# A nanobody against a DUF4279 protein from Burkholderiales

The nanobody covers a surface of strands and adjoining loops on its target, a DUF4279 domain-containing protein from Burkholderiales. Exposed tyrosines and aliphatic side chains share this face with several aspartates and accessible backbone groups. The structures and the direction of every change in binding are computational predictions, and none has been checked by experiment.

Target sequence: MQRHTLYAYVDGSDLEVVAASIEERLLLLAAAPGWVTSSPTVVNQKANVPGCRPGDLPDWDLGINLALPDPGAEPDGWFSDVERIAGQLAKLHAAFGREFVIGIADNVRGIAEDLFFIESDAPDLDRLRSAIGVRGG

Starting nanobody: QLQLQESGPGLVKPSETLSLTCTVSGGSVRSIRVYWGWIRQPPGKGLEWIGHINYSGFTYYEPSLENRVTISVDTSKNQFSLKLSSVTAADTAVYYCARIDTLVNNEHRGQGTLVTVSS

Backbone model:
């Protein structure tokens, strides 16, 4: 089981108008060369919400997953993968008017935590590095 | 570490509104694949799901209770709450708040608080 997965998803659930366009842009990002840790995976998944009735909006995971190296085993330059994702999300924010969330799922602790929000075209990368750097220690 | 703590009156009179707050620490209420839920266990019975809410305010309620229940979230206080109106003795139960994480398929539950409906 991968312990730490960075997730970078669209904030919100009513995505019908933008989902195909956002997914297309994320697929181009994921297919590009130069990833240090691993190639990210694009997620576009509607899920049944517990207690939902027919006609309710599903959860909608639309974004990207990046497997993070274990703390202490990070390859040189690994954070450039995170910066690259954040930069693309900032462009998508500008293009579609949507916010994005960057967080870490810790599969050992069984918790996923939202750590950083993309809500402008110039995200604070120093703050992002600090937020992501506190995982596992 | 993640902790959930229920608070509110332990005694409520019939016909009044039961009101509970769950305070979340060690994690954020604003989490995109998380549902914040309320569950109860009446004396001698199994657990009953009441409902849940996501951080953007979308709610899902147990159908038999939906006319009487309101769940709300306050991201600025890192809290979510339950109101159950027009209570009767049948609403006496231990009430739990819960964090249901559908990204990692896990549940965190508070310690529970007994609410007694009595004259």
């Amino acid at each position: 089981m991968q312990r730490h997965t960075l997730y970078a998803y669209v904030d919100g659930s009513d995505l019908e108008v933008v989902a195909a366009s956002i997914e297309e842009r994320l697929l181009l990002l994921a297919a590009a060369p130069g990833w240090v840790t691993s190639s990210p995976t694009v997620v576009n998944q509607k899920a049944n919400v517990p207690g939902c009735r027919p006609g309710d909006l599903p959860d909608w995971d639309l974004g990207i997953n990046l497997a993070l190296p274990d703390p202490g085993a990070e390859p040189d330059g690994w954070f450039s993968d995170v910066e690259r994702i954040a930069g693309q999300l900032a462009k998508l924010h500008a293009a579609f008017g949507r916010e994005f969330v960057i967080g870490i799922a810790d599969n050992v602790r069984g918790i996923a935590e939202d750590l950083f929000f993309i809500e402008s075209d110039a995200p604070d990368l120093d703050r992002l590095r600090s937020a992501i750097g506190v995982r596992g220690g | 570490q993640l902790q959930l703590q229920e608070s509110g009156p332990g005694l409520v009179k019939p016909s009044e509104t039961l009101s509970l707050t769950c305070t979340v620490s060690g994690g954020s209420v604003r989490s995109i694949r998380v549902y914040w839920g309320w569950i109860r266990q009446p004396p001698g019975k199994g657990l009953e799901w009441i409902g849940h809410i996501n951080y953007s305010g979308f709610t899902y309620y147990e159908p038999s209770l939906e006319n009487r229940v309101t769940i709300s979230v306050d991201t600025s206080k890192n809290q979510f709450s339950l109101k159950l109106s027009s209570v009767t003795a049948a609403d006496t139960a231990v009430y739990y708040c819960a964090r249901i994480d559908t990204l990692v398929n896990n549940e965190h539950r508070g310690q529970g608080t007994l609410v007694t409906v009595s004259s």

Numbering runs sequentially along each chain, without an antibody scheme. At the start, CDR1 lies against the target's Tyr9, Val101 and nearby aspartates, CDR2 meets the loop around target Val49, and CDR3 follows target Gly110 to Ala112. Each mutant is made from, and compared with, the incumbent, the best design so far.

## The CDR3 and CDR2 contacts

With methionine in place of Val104 in CDR3, predicted binding is essentially unchanged. Valine rests on the target's Gly110 and Ile111, and methionine also reaches Ala105, Asn107 and Ala112, while binder Ile32 gains packing against target Asp114. There seems to be room for a longer side chain but little reward, so valine stays.

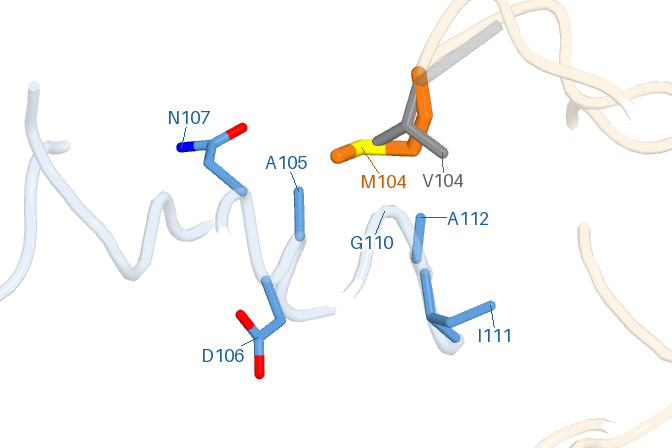
Methionine (orange) in place of Val104 (gray), with target residues including Asn107, Gly110 and Ile111 in blue. Here and below, any dashes link polar atoms that lie close in one sampled model; only those that persist from model to model count as bonds in the text.

Tyrosine in place of Ser56 in CDR2 leaves predicted binding about the same. Serine has no steady partner, whereas tyrosine lies against the target's Asp11 and Gly12, hydrogen bonding to the former and to the backbone of the latter. The contacts do not explain why this brings no gain, and the incumbent stands.

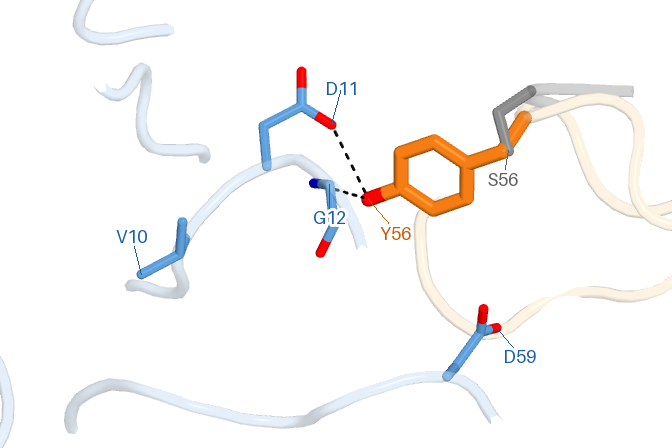
Tyrosine in place of Ser56, near target Asp11 and Gly12.

Valine in place of Tyr55 in CDR2, with alanine in place of His108 in CDR3, reduces predicted binding. Tyr55 hydrogen bonds to the target's Asp11, while His108 only grazes target Arg109 and Gly110. The mutant cannot be placed reliably on the target. Losing the tyrosine hydroxyl is a plausible cause, although neither mutation is tested alone.

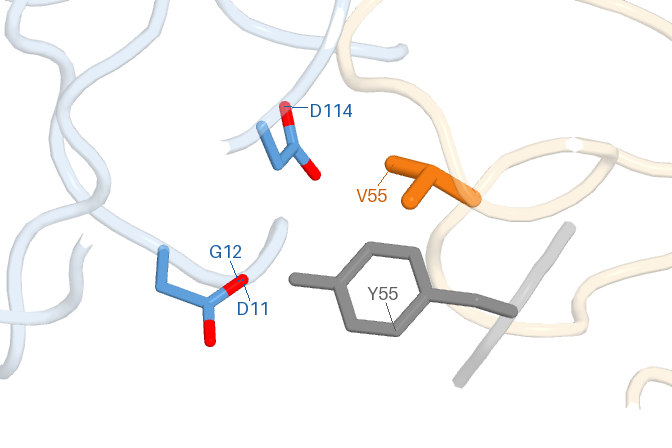
Valine in place of Tyr55, with target Asp11, Gly12 and Asp114.

## CDR1 and the target's strands

The next mutant has tyrosine in place of both Ile32 in CDR1 and Asp101 in CDR3, and its predicted binding is reduced. Ile32 nestles against the target's Tyr9 and Val101 and bonds through its backbone to Asp114; binder Asp101 hydrogen bonds to the backbone of target Ala112. The large rings may crowd these sites, but the mutant's position is too uncertain to tell.

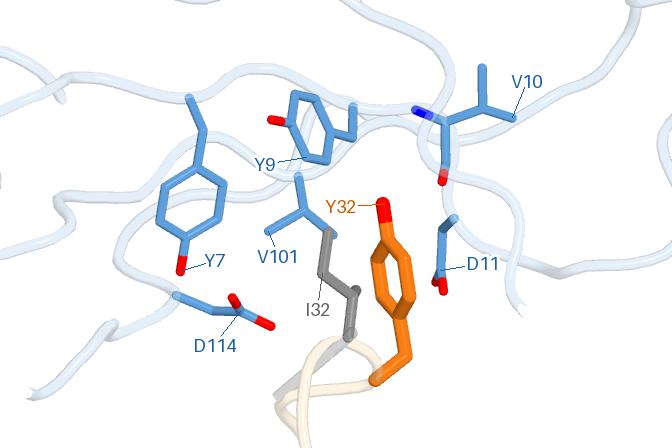
Tyrosine in place of Ile32, overlaid on the earlier design's pose beside target Tyr9, Val101 and Asp114.

Arginine in place of Tyr35 in CDR1, together with aspartate in place of His108, reduces predicted binding. Tyr35 touches the target's Val49 and Asp59 and hydrogen bonds to that aspartate, whereas His108 is peripheral. No trustworthy complex emerges. Arginine could complement the acid's charge, but it may be a poor substitute for the ring's shape, and the new aspartate may contribute too.

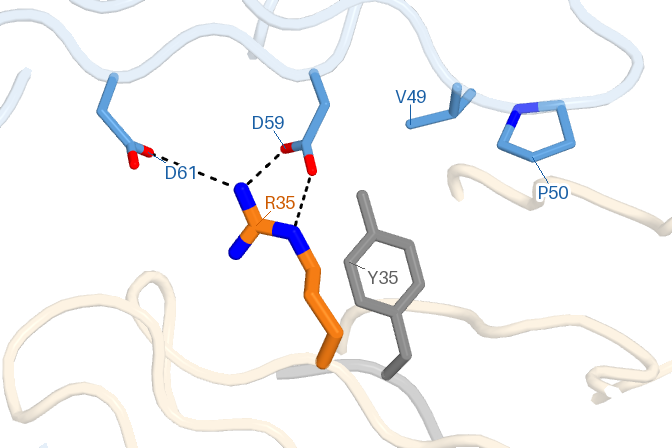
Arginine in place of Tyr35, near target Val49 and Asp59.

With leucine in place of Arg33 in CDR1, predicted binding is improved, and this mutant becomes the incumbent. Arginine contacts the target's Asp59 and forms a salt bridge with Asp61. Leucine still touches Asp61 but also lies against Tyr7 and Tyr9, which suggests that covering these rings is worth more than the ion pair. Elsewhere, binder Ile32, Asn54 and Phe58 gain contacts with target Asp114, Asp59 and Pro58 respectively, and binder Leu103 leaves target Ala112.

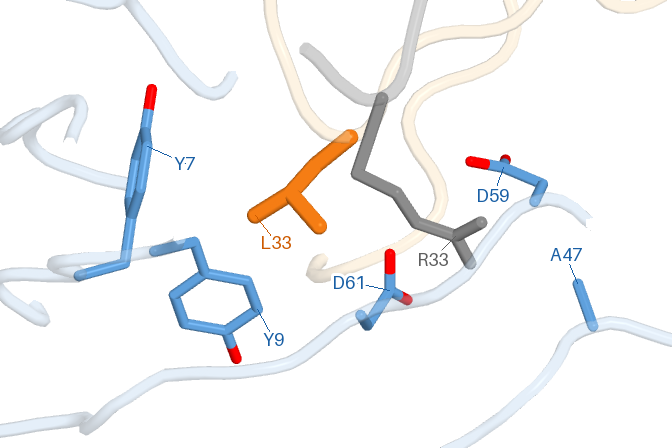
Leucine in place of Arg33, with target Tyr7, Tyr9 and Asp61.

## CDR2 and CDR3 on the flanks

Arginine in place of Thr59 in CDR2 improves predicted binding and is carried forward. Threonine scarcely reaches the target's Asp56, whereas the longer, positively charged arginine forms a salt bridge with it. That pairing probably outweighs the loss of the hydrogen bond between binder Asn54 and target Asp59.

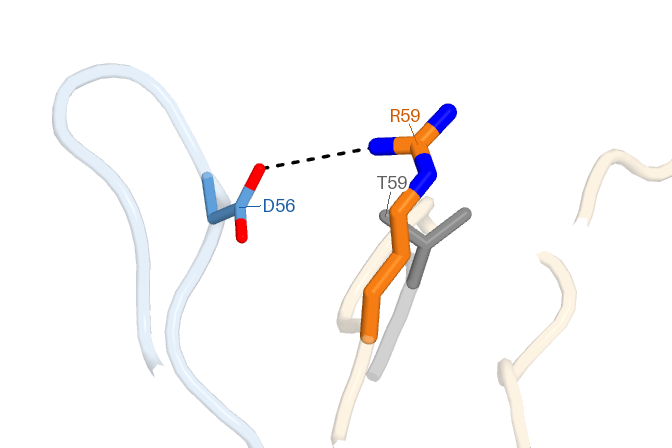
Arginine in place of Thr59, beside target Asp56.

With lysine in place of Tyr60 in CDR2 and serine in place of Arg99 in CDR3, predicted binding is greatly reduced. Tyr60 covers the target's Val49 and Pro50, while Arg99 leans on target Ile111 and hydrogen bonds to the Ala112 backbone. The mutant has no dependable placement. Two separate patches may be weakened at once, and their shares cannot be separated.

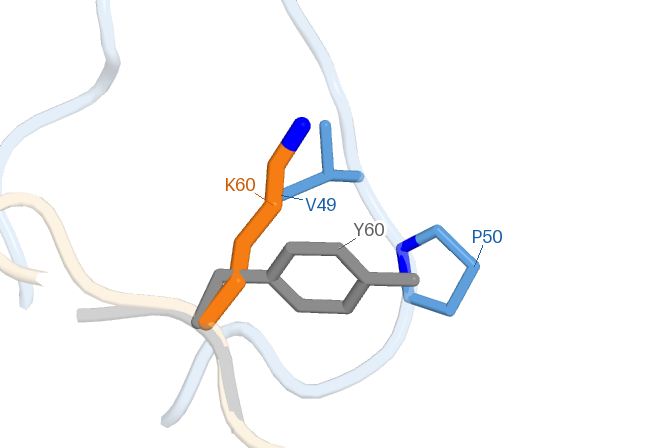
Lysine in place of Tyr60, superimposed on the earlier design's pose near target Val49 and Pro50.

Histidine in place of Val104 sharply reduces predicted binding. In the incumbent, this CDR3 valine sits among the target's Ala105, Asn107, Gly110 and Ile111; with histidine, the arrangement of the complex is uncertain. Since methionine is tolerated in the starting design, the ring's polarity or rigidity is a likelier problem than size alone.

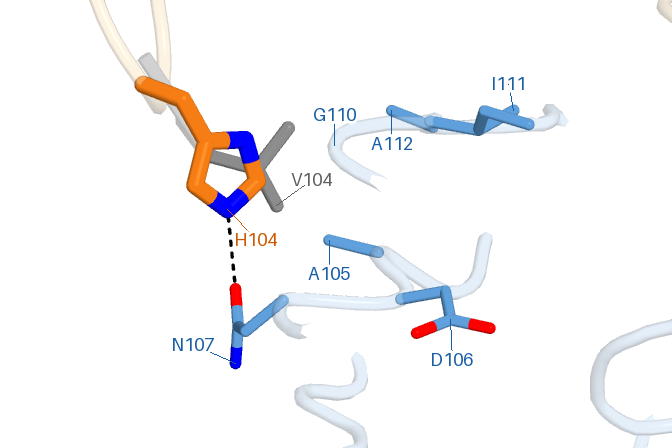
Histidine in place of Val104, with target Ala105, Asn107, Gly110 and Ile111.

Threonine in place of Ser31 in CDR1 and arginine in place of Ser56 in CDR2 together improve predicted binding, giving a new incumbent. Both serines merely brush the target. Thr31 now presses against target Asp114, and Arg56 forms salt bridges with target Asp59 and Asp61 while touching Gly12 and bonding to its backbone. Either mutation could carry the gain. Binder Asn54 recovers its hydrogen bond, but binder Arg59 loses its salt bridge, and Ile32 and Tyr35 lose packing against target Tyr9 and Asp59 respectively.

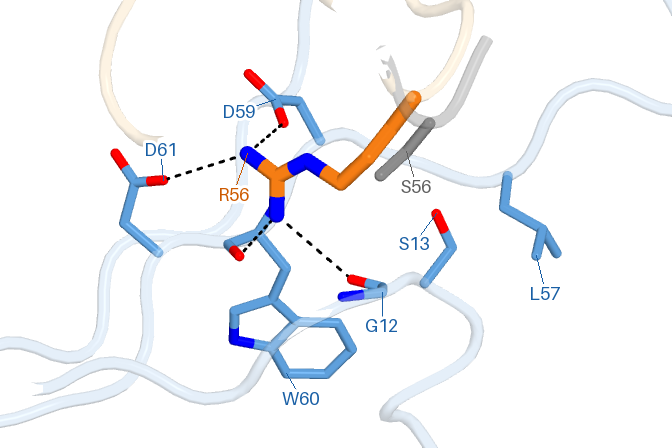
Arginine in place of Ser56, near target Gly12, Asp59 and Asp61.

With aspartate in place of Val104, predicted binding is strongly reduced. The valine still occupies its niche between the target's Ala105 and Ile111, and the mutant gives no convincing complex. A carboxylate there would probably shed water without finding a compensating partner.

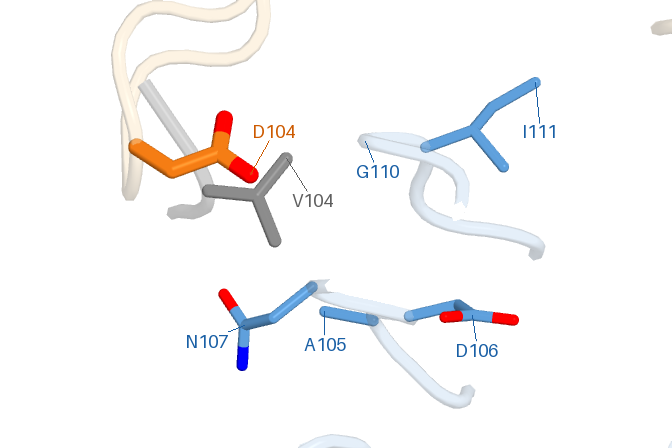
Aspartate in place of Val104, laid onto the earlier design's pose by target Ala105, Asn107 and Ile111.

Tyrosine in place of Arg56 comes with alanine in place of Asn106 in CDR3; predicted binding is improved, and both are kept. Tyr56 gives up arginine's salt bridges and hydrogen bond to lie across the target's Gly12 and Ser13. Ala106 still touches target Gly110 but loses asparagine's bond to its backbone. Within the binder, Ile32, Tyr35 and Arg59 regain their lost target contacts, and Asn54 again loses its bond. That recovery may explain the gain, but tyrosine alone makes little difference in the starting design, so it cannot simply take the credit.

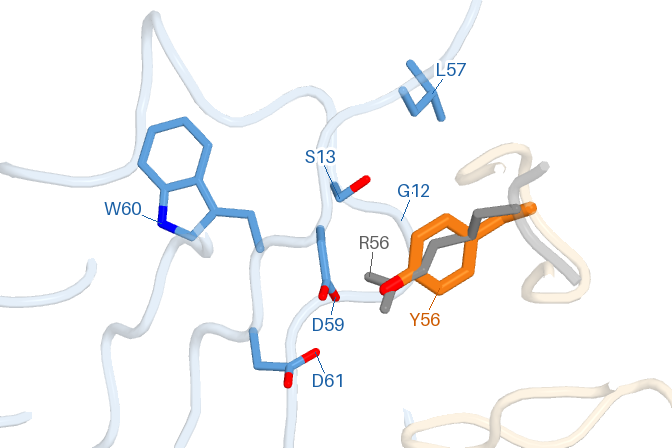
Tyrosine in place of Arg56, with target Gly12, Ser13 and Asp59.

## CDR1 and CDR3 along the strands

Arginine in place of Thr31 and histidine in place of Tyr35, both in CDR1, greatly reduce predicted binding. Thr31 contacts the target's Asp114, and Tyr35 both touches and hydrogen bonds to target Asp59. New contacts cannot be assigned with confidence. Histidine may be too short to replace the tyrosine, though the arginine could equally be responsible.

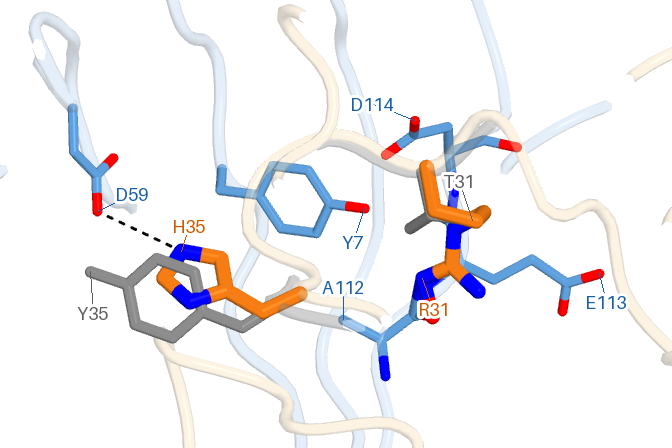
Arginine in place of Thr31 and histidine in place of Tyr35, near target Asp59 and Asp114.

With leucine in place of Thr31 and valine in place of Leu33, predicted binding is much reduced. Leu31 keeps the contact with the target's Asp114 and adds Glu113, while Val33 still meets target Tyr7 and Tyr9 but no longer reaches Asp61. The shorter valine may fill its site less well, and leucine may suit its acidic neighbours poorly, but these modest changes do not fully explain so large a loss.

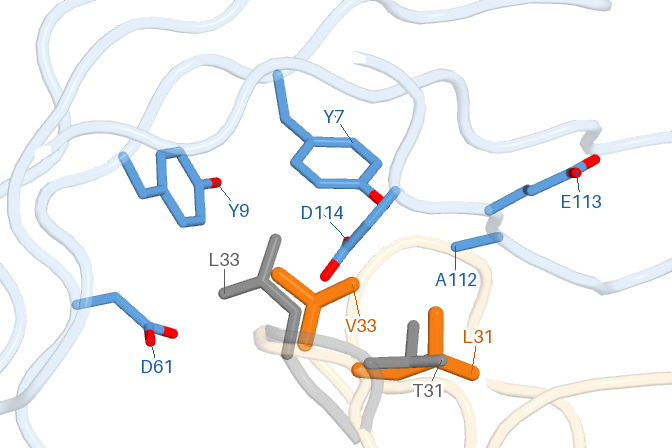
Valine in place of Leu33 and leucine in place of Thr31, with target Tyr7, Tyr9, Asp61 and Asp114.

Glutamate in place of Val104 in CDR3 leaves predicted binding severely reduced. The incumbent's valine rests on the target's Asn107 and Gly110, and the mutant finds no well-defined position. Glutamate's extra length over aspartate offers no rescue, which points to the charge as the difficulty.

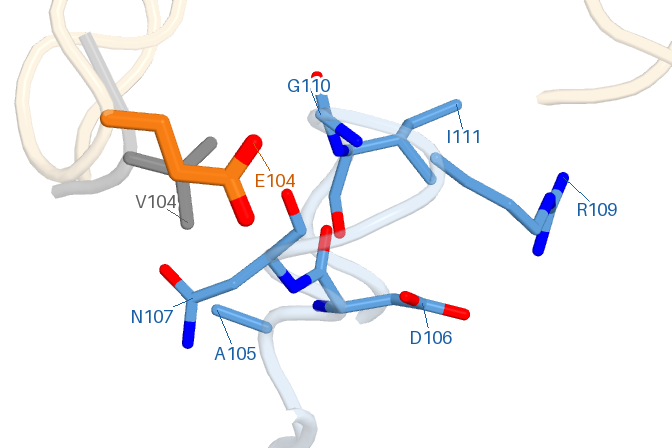
Glutamate in place of Val104, overlaid on the earlier design's pose near target Asn107, Gly110 and Ile111.

## The whole interface

The best design carries Thr31, Leu33, Tyr56, Arg59 and Ala106. Its interface is modelled with confidence, and its predicted binding is greatly improved over the start.

Final nanobody: QLQLQESGPGLVKPSETLSLTCTVSGGSVRTILVYWGWIRQPPGKGLEWIGHINYYGFRYYEPSLENRVTISVDTSKNQFSLKLSSVTAADTAVYYCARIDTLVNAEHRGQGTLVTVSS

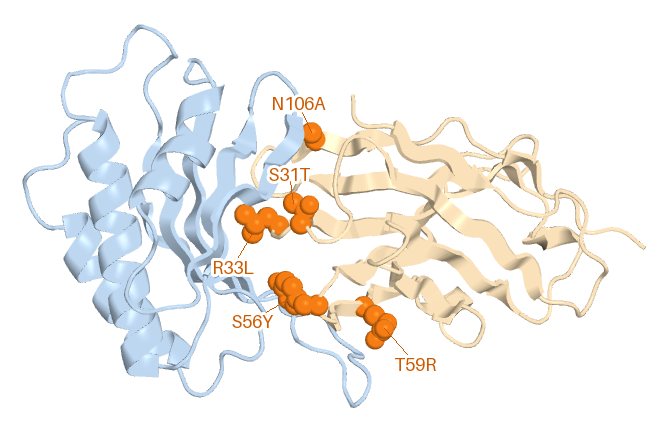
The final complex, with the target in pale blue, the binder in pale orange and side chains that differ from the start as orange spheres.

The predictions favor a binder that covers the target's Tyr7 and Tyr9 with aliphatic side chains, here Ile32 and Leu33, and meets the surrounding acids with polar partners. Binder Arg59 pairs with target Asp56, binder Tyr35 with target Asp59, and binder Arg30 and Tyr55 with target Asp11. Of the retained mutations, only Leu33 and Arg59 show their benefit in isolation; Thr31, Tyr56 and Ala106 are supported only in combination.

On the flanks, the models favor binder aromatics at 58 and 60 against target Val49, binder Arg99 and Asp101 along the target's Ala112 backbone, and nonpolar valine or methionine at binder position 104. The clearest things to avoid are acids and histidine at 104. Replacing binder Ile32, Tyr35, Tyr55, Tyr60, Arg99 or Asp101 also looks risky, although that evidence comes entirely from paired mutations.